# Mutating a nanobody against a Bacillus DUF6941 family protein

The starting design was a nanobody of 121 residues, set against strands and adjoining loops of a DUF6941 family protein from Bacillus. All structures and outcomes described here were computed, and none was measured.

Target sequence: MPRISSFMYCAIDDEGNNEMTTSINPDYIPGNYTFYSTFSIVDLKADRSYLLRLEFKDPNEEQVFITEDQKLESPVEDKVKKKHVGVLVNFEYKNVPLKQEGLYTTAVYVDNELIGDFTIPVYKGREDNE

Starting nanobody: QVQLVESGGGLVQAGGSLRLSCAASGFTFSVYDMYWYRQAPGKEREWVAAINSGGSSTRYADSVKGRFTISRDNAKNTVYLQMNSLKPEDTAVYYCNVNMYGWNGDLKEYWGQGTQVTVSA

In silico complex, binder last:
Amino acid sequence: MPRISSFMYCAIDDEGNNEMTTSINPDYIPGNYTFYSTFSIVDLKADRSYLLRLEFKDPNEEQVFITEDQKLESPVEDKVKKKHVGVLVNFEYKNVPLKQEGLYTTAVYVDNELIGDFTIPVYKGREDNE
Amino acid sequence: QVQLVESGGGLVQAGGSLRLSCAASGFTFSVYDMYWYRQAPGKEREWVAAINSGGSSTRYADSVKGRFTISRDNAKNTVYLQMNSLKPEDTAVYYCNVNMYGWNGDLKEYWGQGTQVTVSA
Repeated sequence: MPRISSFMYCAIDDEGNNEMTTSINPDYIPGNYTFYSTFSIVDLKADRSYLLRLEFKDPNEEQVFITEDQKLESPVEDKVKKKHVGVLVNFEYKNVPLKQEGLYTTAVYVDNELIGDFTIPVYKGREDNE
Repeated sequence: QVQLVESGGGLVQAGGSLRLSCAASGFTFSVYDMYWYRQAPGKEREWVAAINSGGSSTRYADSVKGRFTISRDNAKNTVYLQMNSLKPEDTAVYYCNVNMYGWNGDLKEYWGQGTQVTVSA
């Protein structure tokens, strides 16, 4: 059974670098914002394919978006050498509507089975610029 | 391949009722929110109703609230729009819609071909 061995959220900081973050702090809410996650899925059988899907939910557990299914297959070379493989996924939350403050969740599904969910707090940032 | 096929449209007198169906295929229907839109001649397409993936939450445009009911049957991969107390202003092509987020960051909008509803005075 595949599992997630690591998950982190990333965002572009004030210097333009994409860094690990523990929160998303937009200048105003509601608004559309871009941020990122990276995660690893491990213990995939090399000789089969899987379907990967992400669902992003707001603090009321309402769907903000859900991806199409993405097929995961091992490269041919890995199929010959290994029985189990892993994949590193980088995902861009592109122009995502954040309509309220609170705890948002990414749910990760493989073959329609939830294998993990991961929280990111979203709170309006304050510009200390006067 | 994502497919949405609407049916159940037709000609009806004002005050009458119609039930629209949208048959879905090519995706895991039960995990996606579903939407109805309509487009009257010479007008922009407008949102009519929404239902969440589990069917527990519904929303309606003000112009149809109290007259239209969205529902879904996840076992049949079908979403419905029950339209009661129809008015000539409800005359439009009705579209079923689902949206998916692409892995390249693109929003992918899927639409059916539409079904014509005509309400005569």

Residues are numbered sequentially along each chain, not by an antibody scheme. In the nanobody's CDR1, V31 and Y32 lay against target R53 and I66, while R59 in CDR2 formed a salt bridge with target E62. In CDR3, Y101 made backbone hydrogen bonds with target I66 and E68, and W103 covered a neighboring patch. Each trial mutated the working design, meaning the best nanobody so far.

1. M100F replaced a CDR3 methionine that rested against target E68. When it was introduced into the starting design, predicted binding was greatly weakened. No reliable placement emerged for the variant, so its contacts could not be read. A rigid ring may not fit where a flexible methionine did.

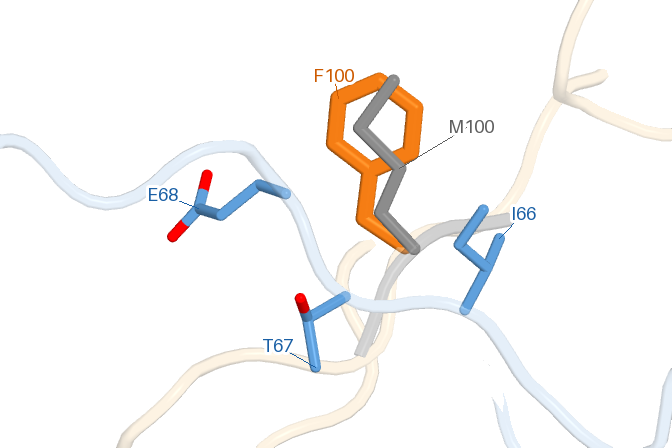
M100F near target I66, T67 and E68, with the old side chain in gray, the new one in orange and target residues in blue. These views use one predicted model apiece and draw its polar contacts as dashes; only those that persist from model to model count as bonds in the text.

2. Y32W and D33T were made together in CDR1. Y32 packed against target R53 and I66 and hydrogen-bonded to the backbone of target T67, while D33 leaned on target Q63. The predicted affinity conferred by the pair trailed that of the working design by a wide margin. The binding geometry was again uncertain, and this trial could not separate the two mutations.

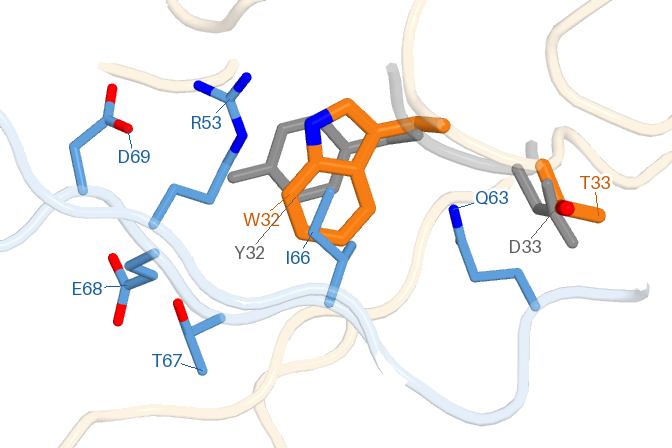
Y32W and D33T, with target R53, Q63, I66 and T67.

3. V31L lengthened a CDR1 residue that touched target R53 and I66 and made a backbone hydrogen bond to target Q63. For this variant, predicted binding deteriorated. Leucine kept the hydrogen bond and the R53 contact but left I66. Its larger, forked side chain may have suited the space poorly.

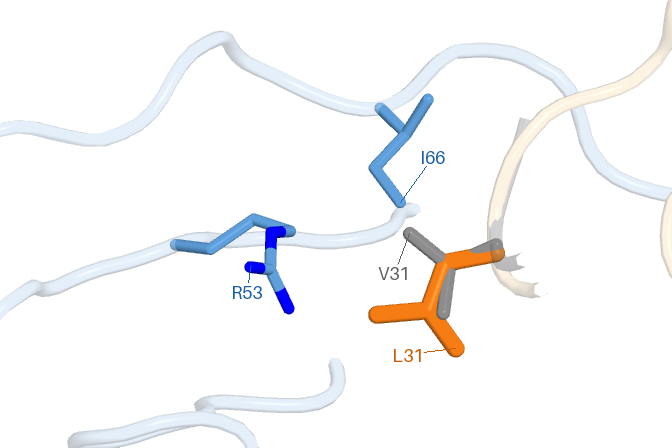
V31L, with target R53 and I66.

4. T28A removed a hydroxyl and a methyl group from a CDR1 residue that only grazed target R53, D69 and N112. The mutation seemed inconsequential for predicted binding, and the working design was retained. Alanine still brushed R53 and N112, suggesting that threonine contributed little at this stage.

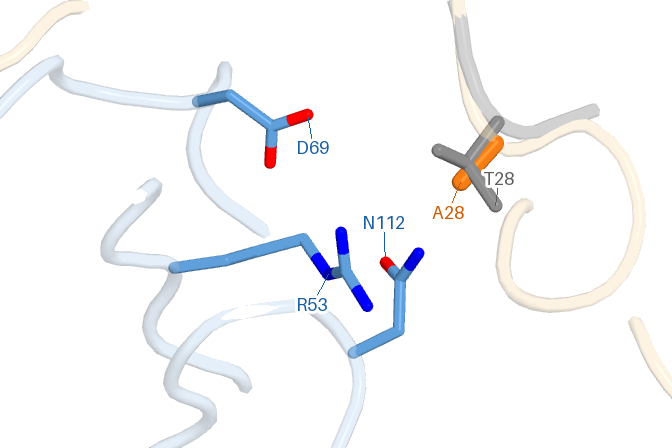
T28A, with target R53, D69 and N112.

5. V31A trimmed the valine lying on target R53 and I66, and N99G removed a CDR3 side chain that scarcely reached target I66. With both introduced, predicted binding was essentially unchanged, and neither was kept. Alanine retained only the backbone bond to target Q63, and binder Y101 lost its contacts with target F91 and K94. A new salt bridge from binder D106 to target K94 may have offset these losses.

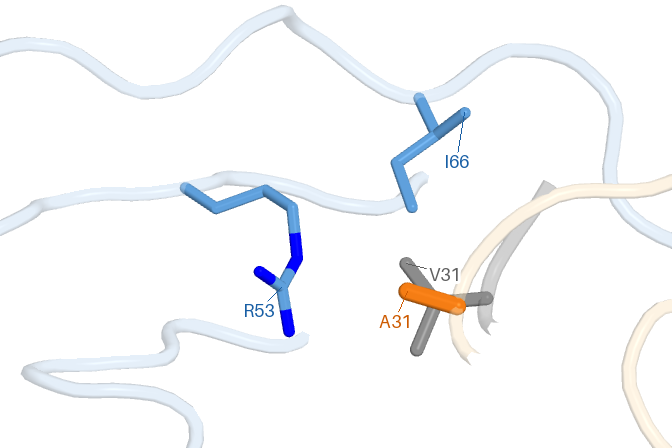
V31A, with target R53 and I66.

6. V31I added one carbon to the same valine over target R53 and I66. The computed affinity fell far below that of the working design. Isoleucine preserved the valine's contacts, so these did not explain the drop. Taken with the leucine result, it suggested that branched side chains larger than valine fitted badly here.

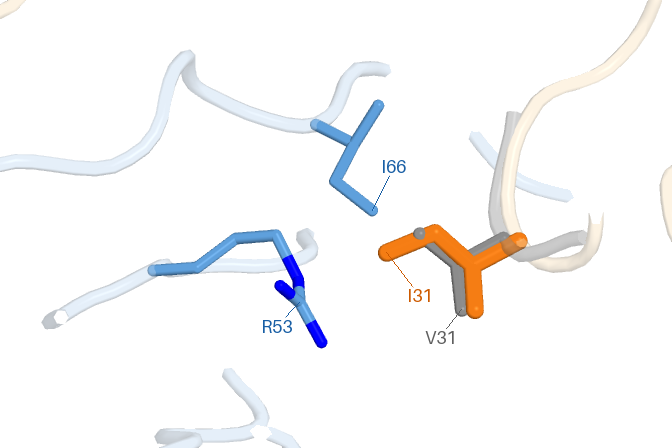
V31I, with target R53 and I66.

7. W103L replaced the CDR3 tryptophan that covered target L52, R53, L54, T67, E68, Q70 and F91 and hydrogen-bonded to the E68 backbone. For this variant, predicted binding deteriorated sharply. Leucine reached only Q70 and F91, and binder Y101 let go of target F91 and K94. The patch apparently needed the broad indole ring, whose NH also supplies a hydrogen-bond donor that leucine's side chain lacks.

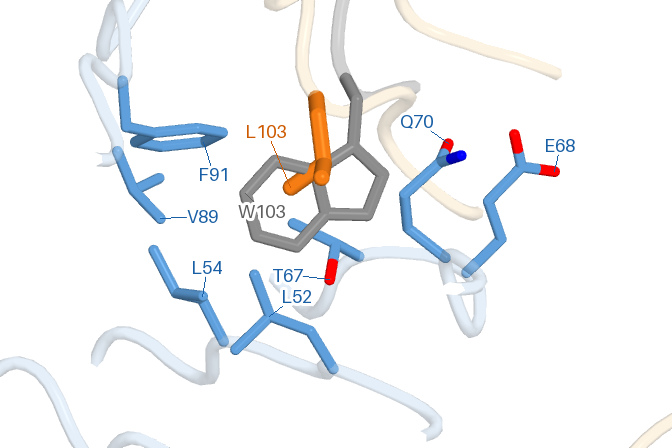
W103L, with target L52, L54, T67, E68, Q70 and F91.

8. Y101W enlarged a CDR3 residue that packed against target F65, T67, F91 and K94 and hydrogen-bonded to the K94 backbone. The mutation appeared to make little difference to predicted binding and was not kept. Tryptophan held the backbone pairing with target I66 and E68 and stayed on F65 and T67, but exchanged F91 and K94 for target V96. The gain and losses may have balanced.

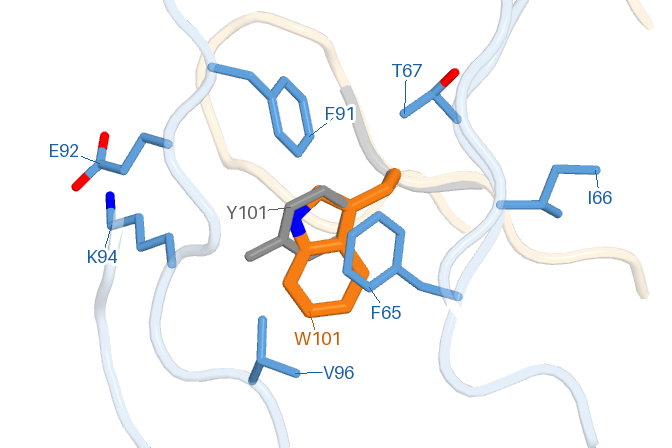
Y101W, with target F65, T67, F91, K94 and V96.

9. Y101R put a long, charged side chain in place of the same tyrosine, between target F65 and K94. When it was introduced, predicted binding improved, and the variant became the working design. Arginine kept the backbone pairing, the packing on target F65 and T67, and the bond to the K94 backbone, but no longer packed on target F91 or K94. Its guanidinium group may suit a backbone carbonyl better than a hydroxyl does, although no new contact accounted for the gain.

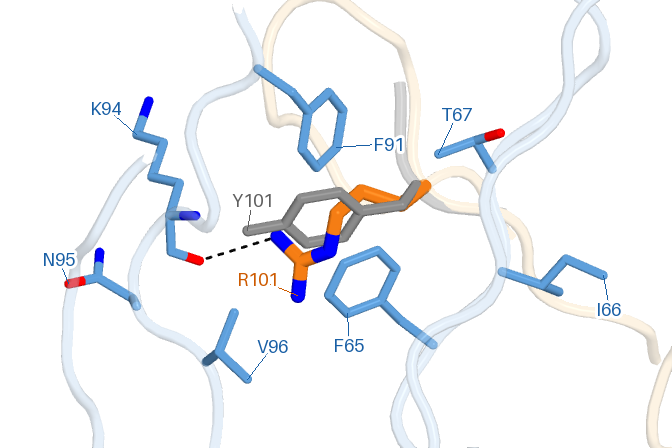
Y101R, with target F65, T67, F91 and K94.

10. G102S gave a side chain to a CDR3 glycine that made only glancing contact with target E68. The predicted affinity exceeded that of the working design, and the mutation was carried forward. Serine merely brushed target E68 and F91, while binder K108 stopped packing on E68. The contacts offered no clear explanation, but replacing glycine may have steadied the loop.

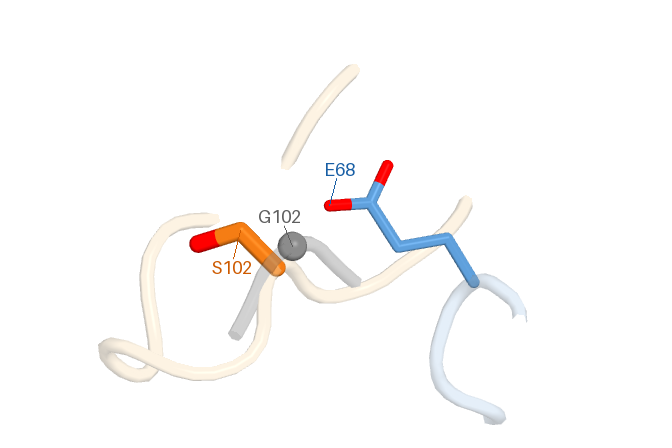
G102S, with target E68.

11. V31M placed an unbranched side chain at the valine's site on target R53 and I66. For this variant, predicted binding improved, and it became the working design. Methionine kept the valine's contacts and extended to target Y109. Its flexibility probably allowed a reach that leucine and isoleucine could not manage.

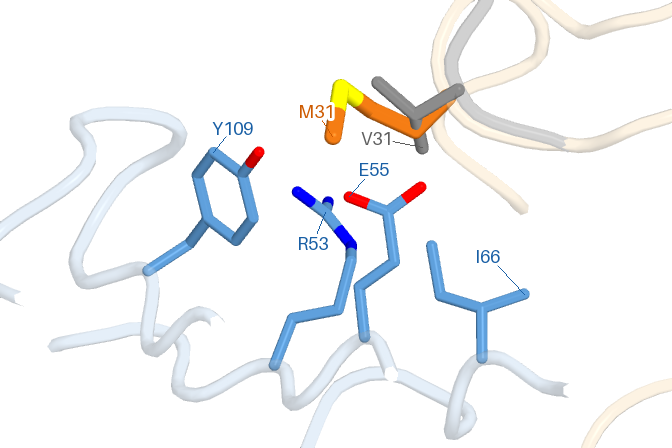
V31M, with target R53, I66 and Y109.

12. T28S and S102N were made together. Binder T28 had by now formed a hydrogen bond to target R53, while binder S102 skimmed target E68 and F91. The pair seemed favorable to predicted binding, and both were carried forward. Each new residue kept its predecessor's contacts. Binder Y32 gained a hydrogen bond to target R53, which may have helped, while binder M31 left target I66. Neither mutation could be credited alone.

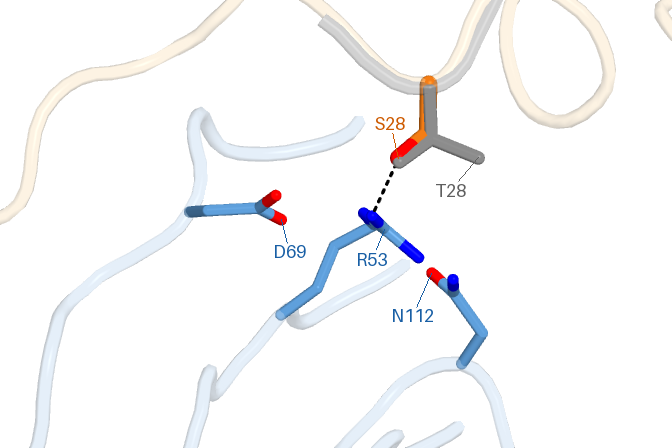
T28S, with target R53, D69 and N112.

13. R101M removed the charge from the CDR3 residue that lay on target F65 and bonded to the backbone of target K94. When it was introduced, predicted binding weakened. The backbone pairing survived, methionine packed on target F65 and T67, and binder N102 settled against target E68. However, both position 101 and binder N104 lost their hydrogen bonds to K94. Methionine probably offered too little in exchange, lacking both a donor and the broad surface of tryptophan.

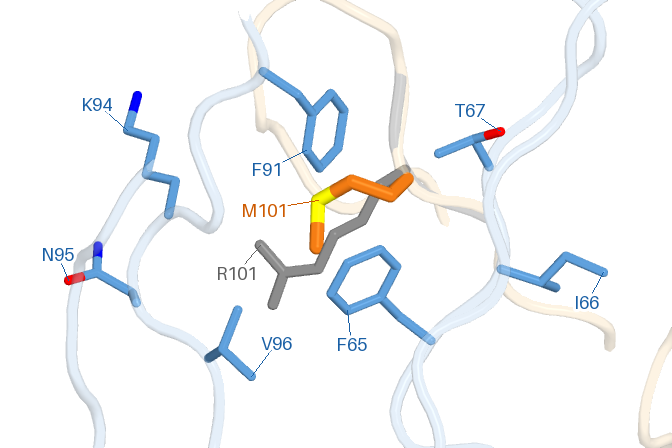
R101M, with target F65, T67 and K94.

14. G105S added a small polar side chain to a CDR3 glycine that lightly touched target F91, E92 and K94. The predicted affinity trailed that of the working design. Yet serine packed on K94 and hydrogen-bonded to the backbones of E92 and K94, so the contacts did not explain the loss. The loop may require a conformation that glycine adopts more easily.

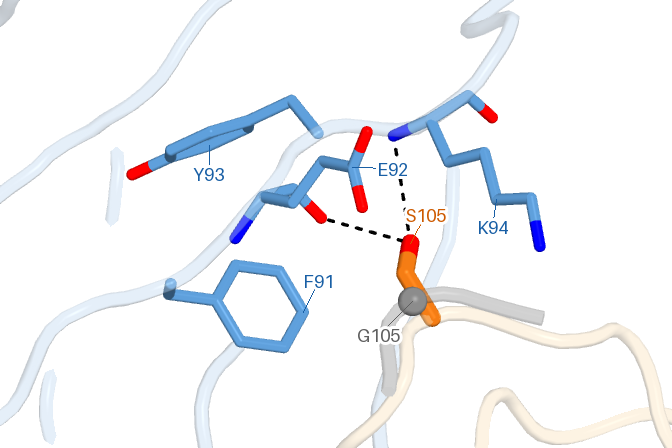
G105S, with target F91, E92 and K94.

15. Y32W was tried alone, replacing the CDR1 tyrosine that packed on target I66 and hydrogen-bonded to target R53 and the T67 backbone. For this variant, predicted binding deteriorated greatly. Tryptophan packed on R53 and I66, and binder M31 regained I66, but both hydrogen bonds vanished. The tyrosine hydroxyl was probably worth more than extra bulk. Y32W might therefore have sufficed to cause the outcome of trial 2, although the background differed.

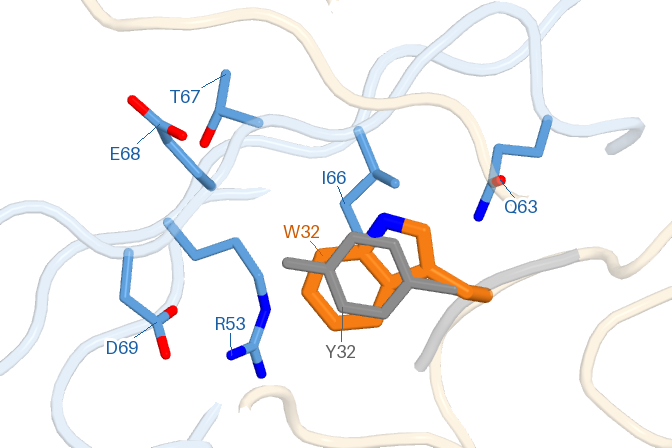
Y32W, with target R53, I66 and T67.

The best design overall came from trial 12 and differed from the start by T28S, V31M, Y101R and G102N. It was predicted to bind far better than the starting nanobody, with a confidently modelled interface.

Final nanobody: QVQLVESGGGLVQAGGSLRLSCAASGFSFSMYDMYWYRQAPGKEREWVAAINSGGSSTRYADSVKGRFTISRDNAKNTVYLQMNSLKPEDTAVYYCNVNMRNWNGDLKEYWGQGTQVTVSA

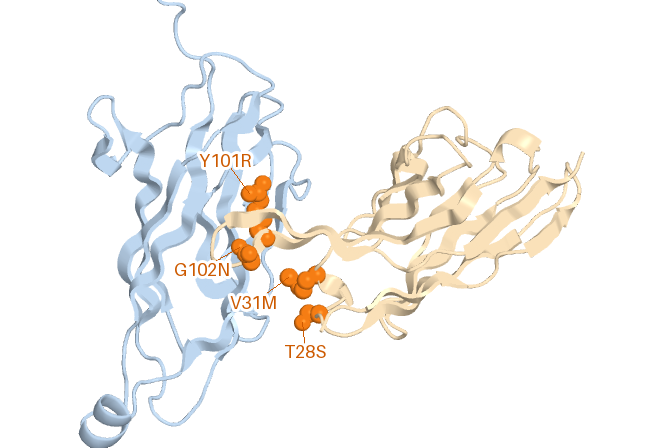
The final complex, with the target in pale blue, the binder in pale orange and the side chains that differ from the start as orange spheres.

For this target, the predictions favored a CDR3 that paired its backbone with target I66 and E68 and laid W103 across the patch around target L52, L54 and F91. At binder position 101 they preferred arginine, bonded to the backbone of target K94, which binder N104 and D106 also engaged. Methionine at 100, a small polar residue at 102 and glycine at 105 completed the loop. In CDR1, they favored a hydroxyl at 28 near target R53, a flexible methionine at 31 reaching target Y109, and tyrosine at 32 bonded to target R53 and T67. They argued against larger branched residues at 31, tryptophan at 32, phenylalanine at 100, methionine at 101, shrinking W103, and serine at 105 despite its added contacts.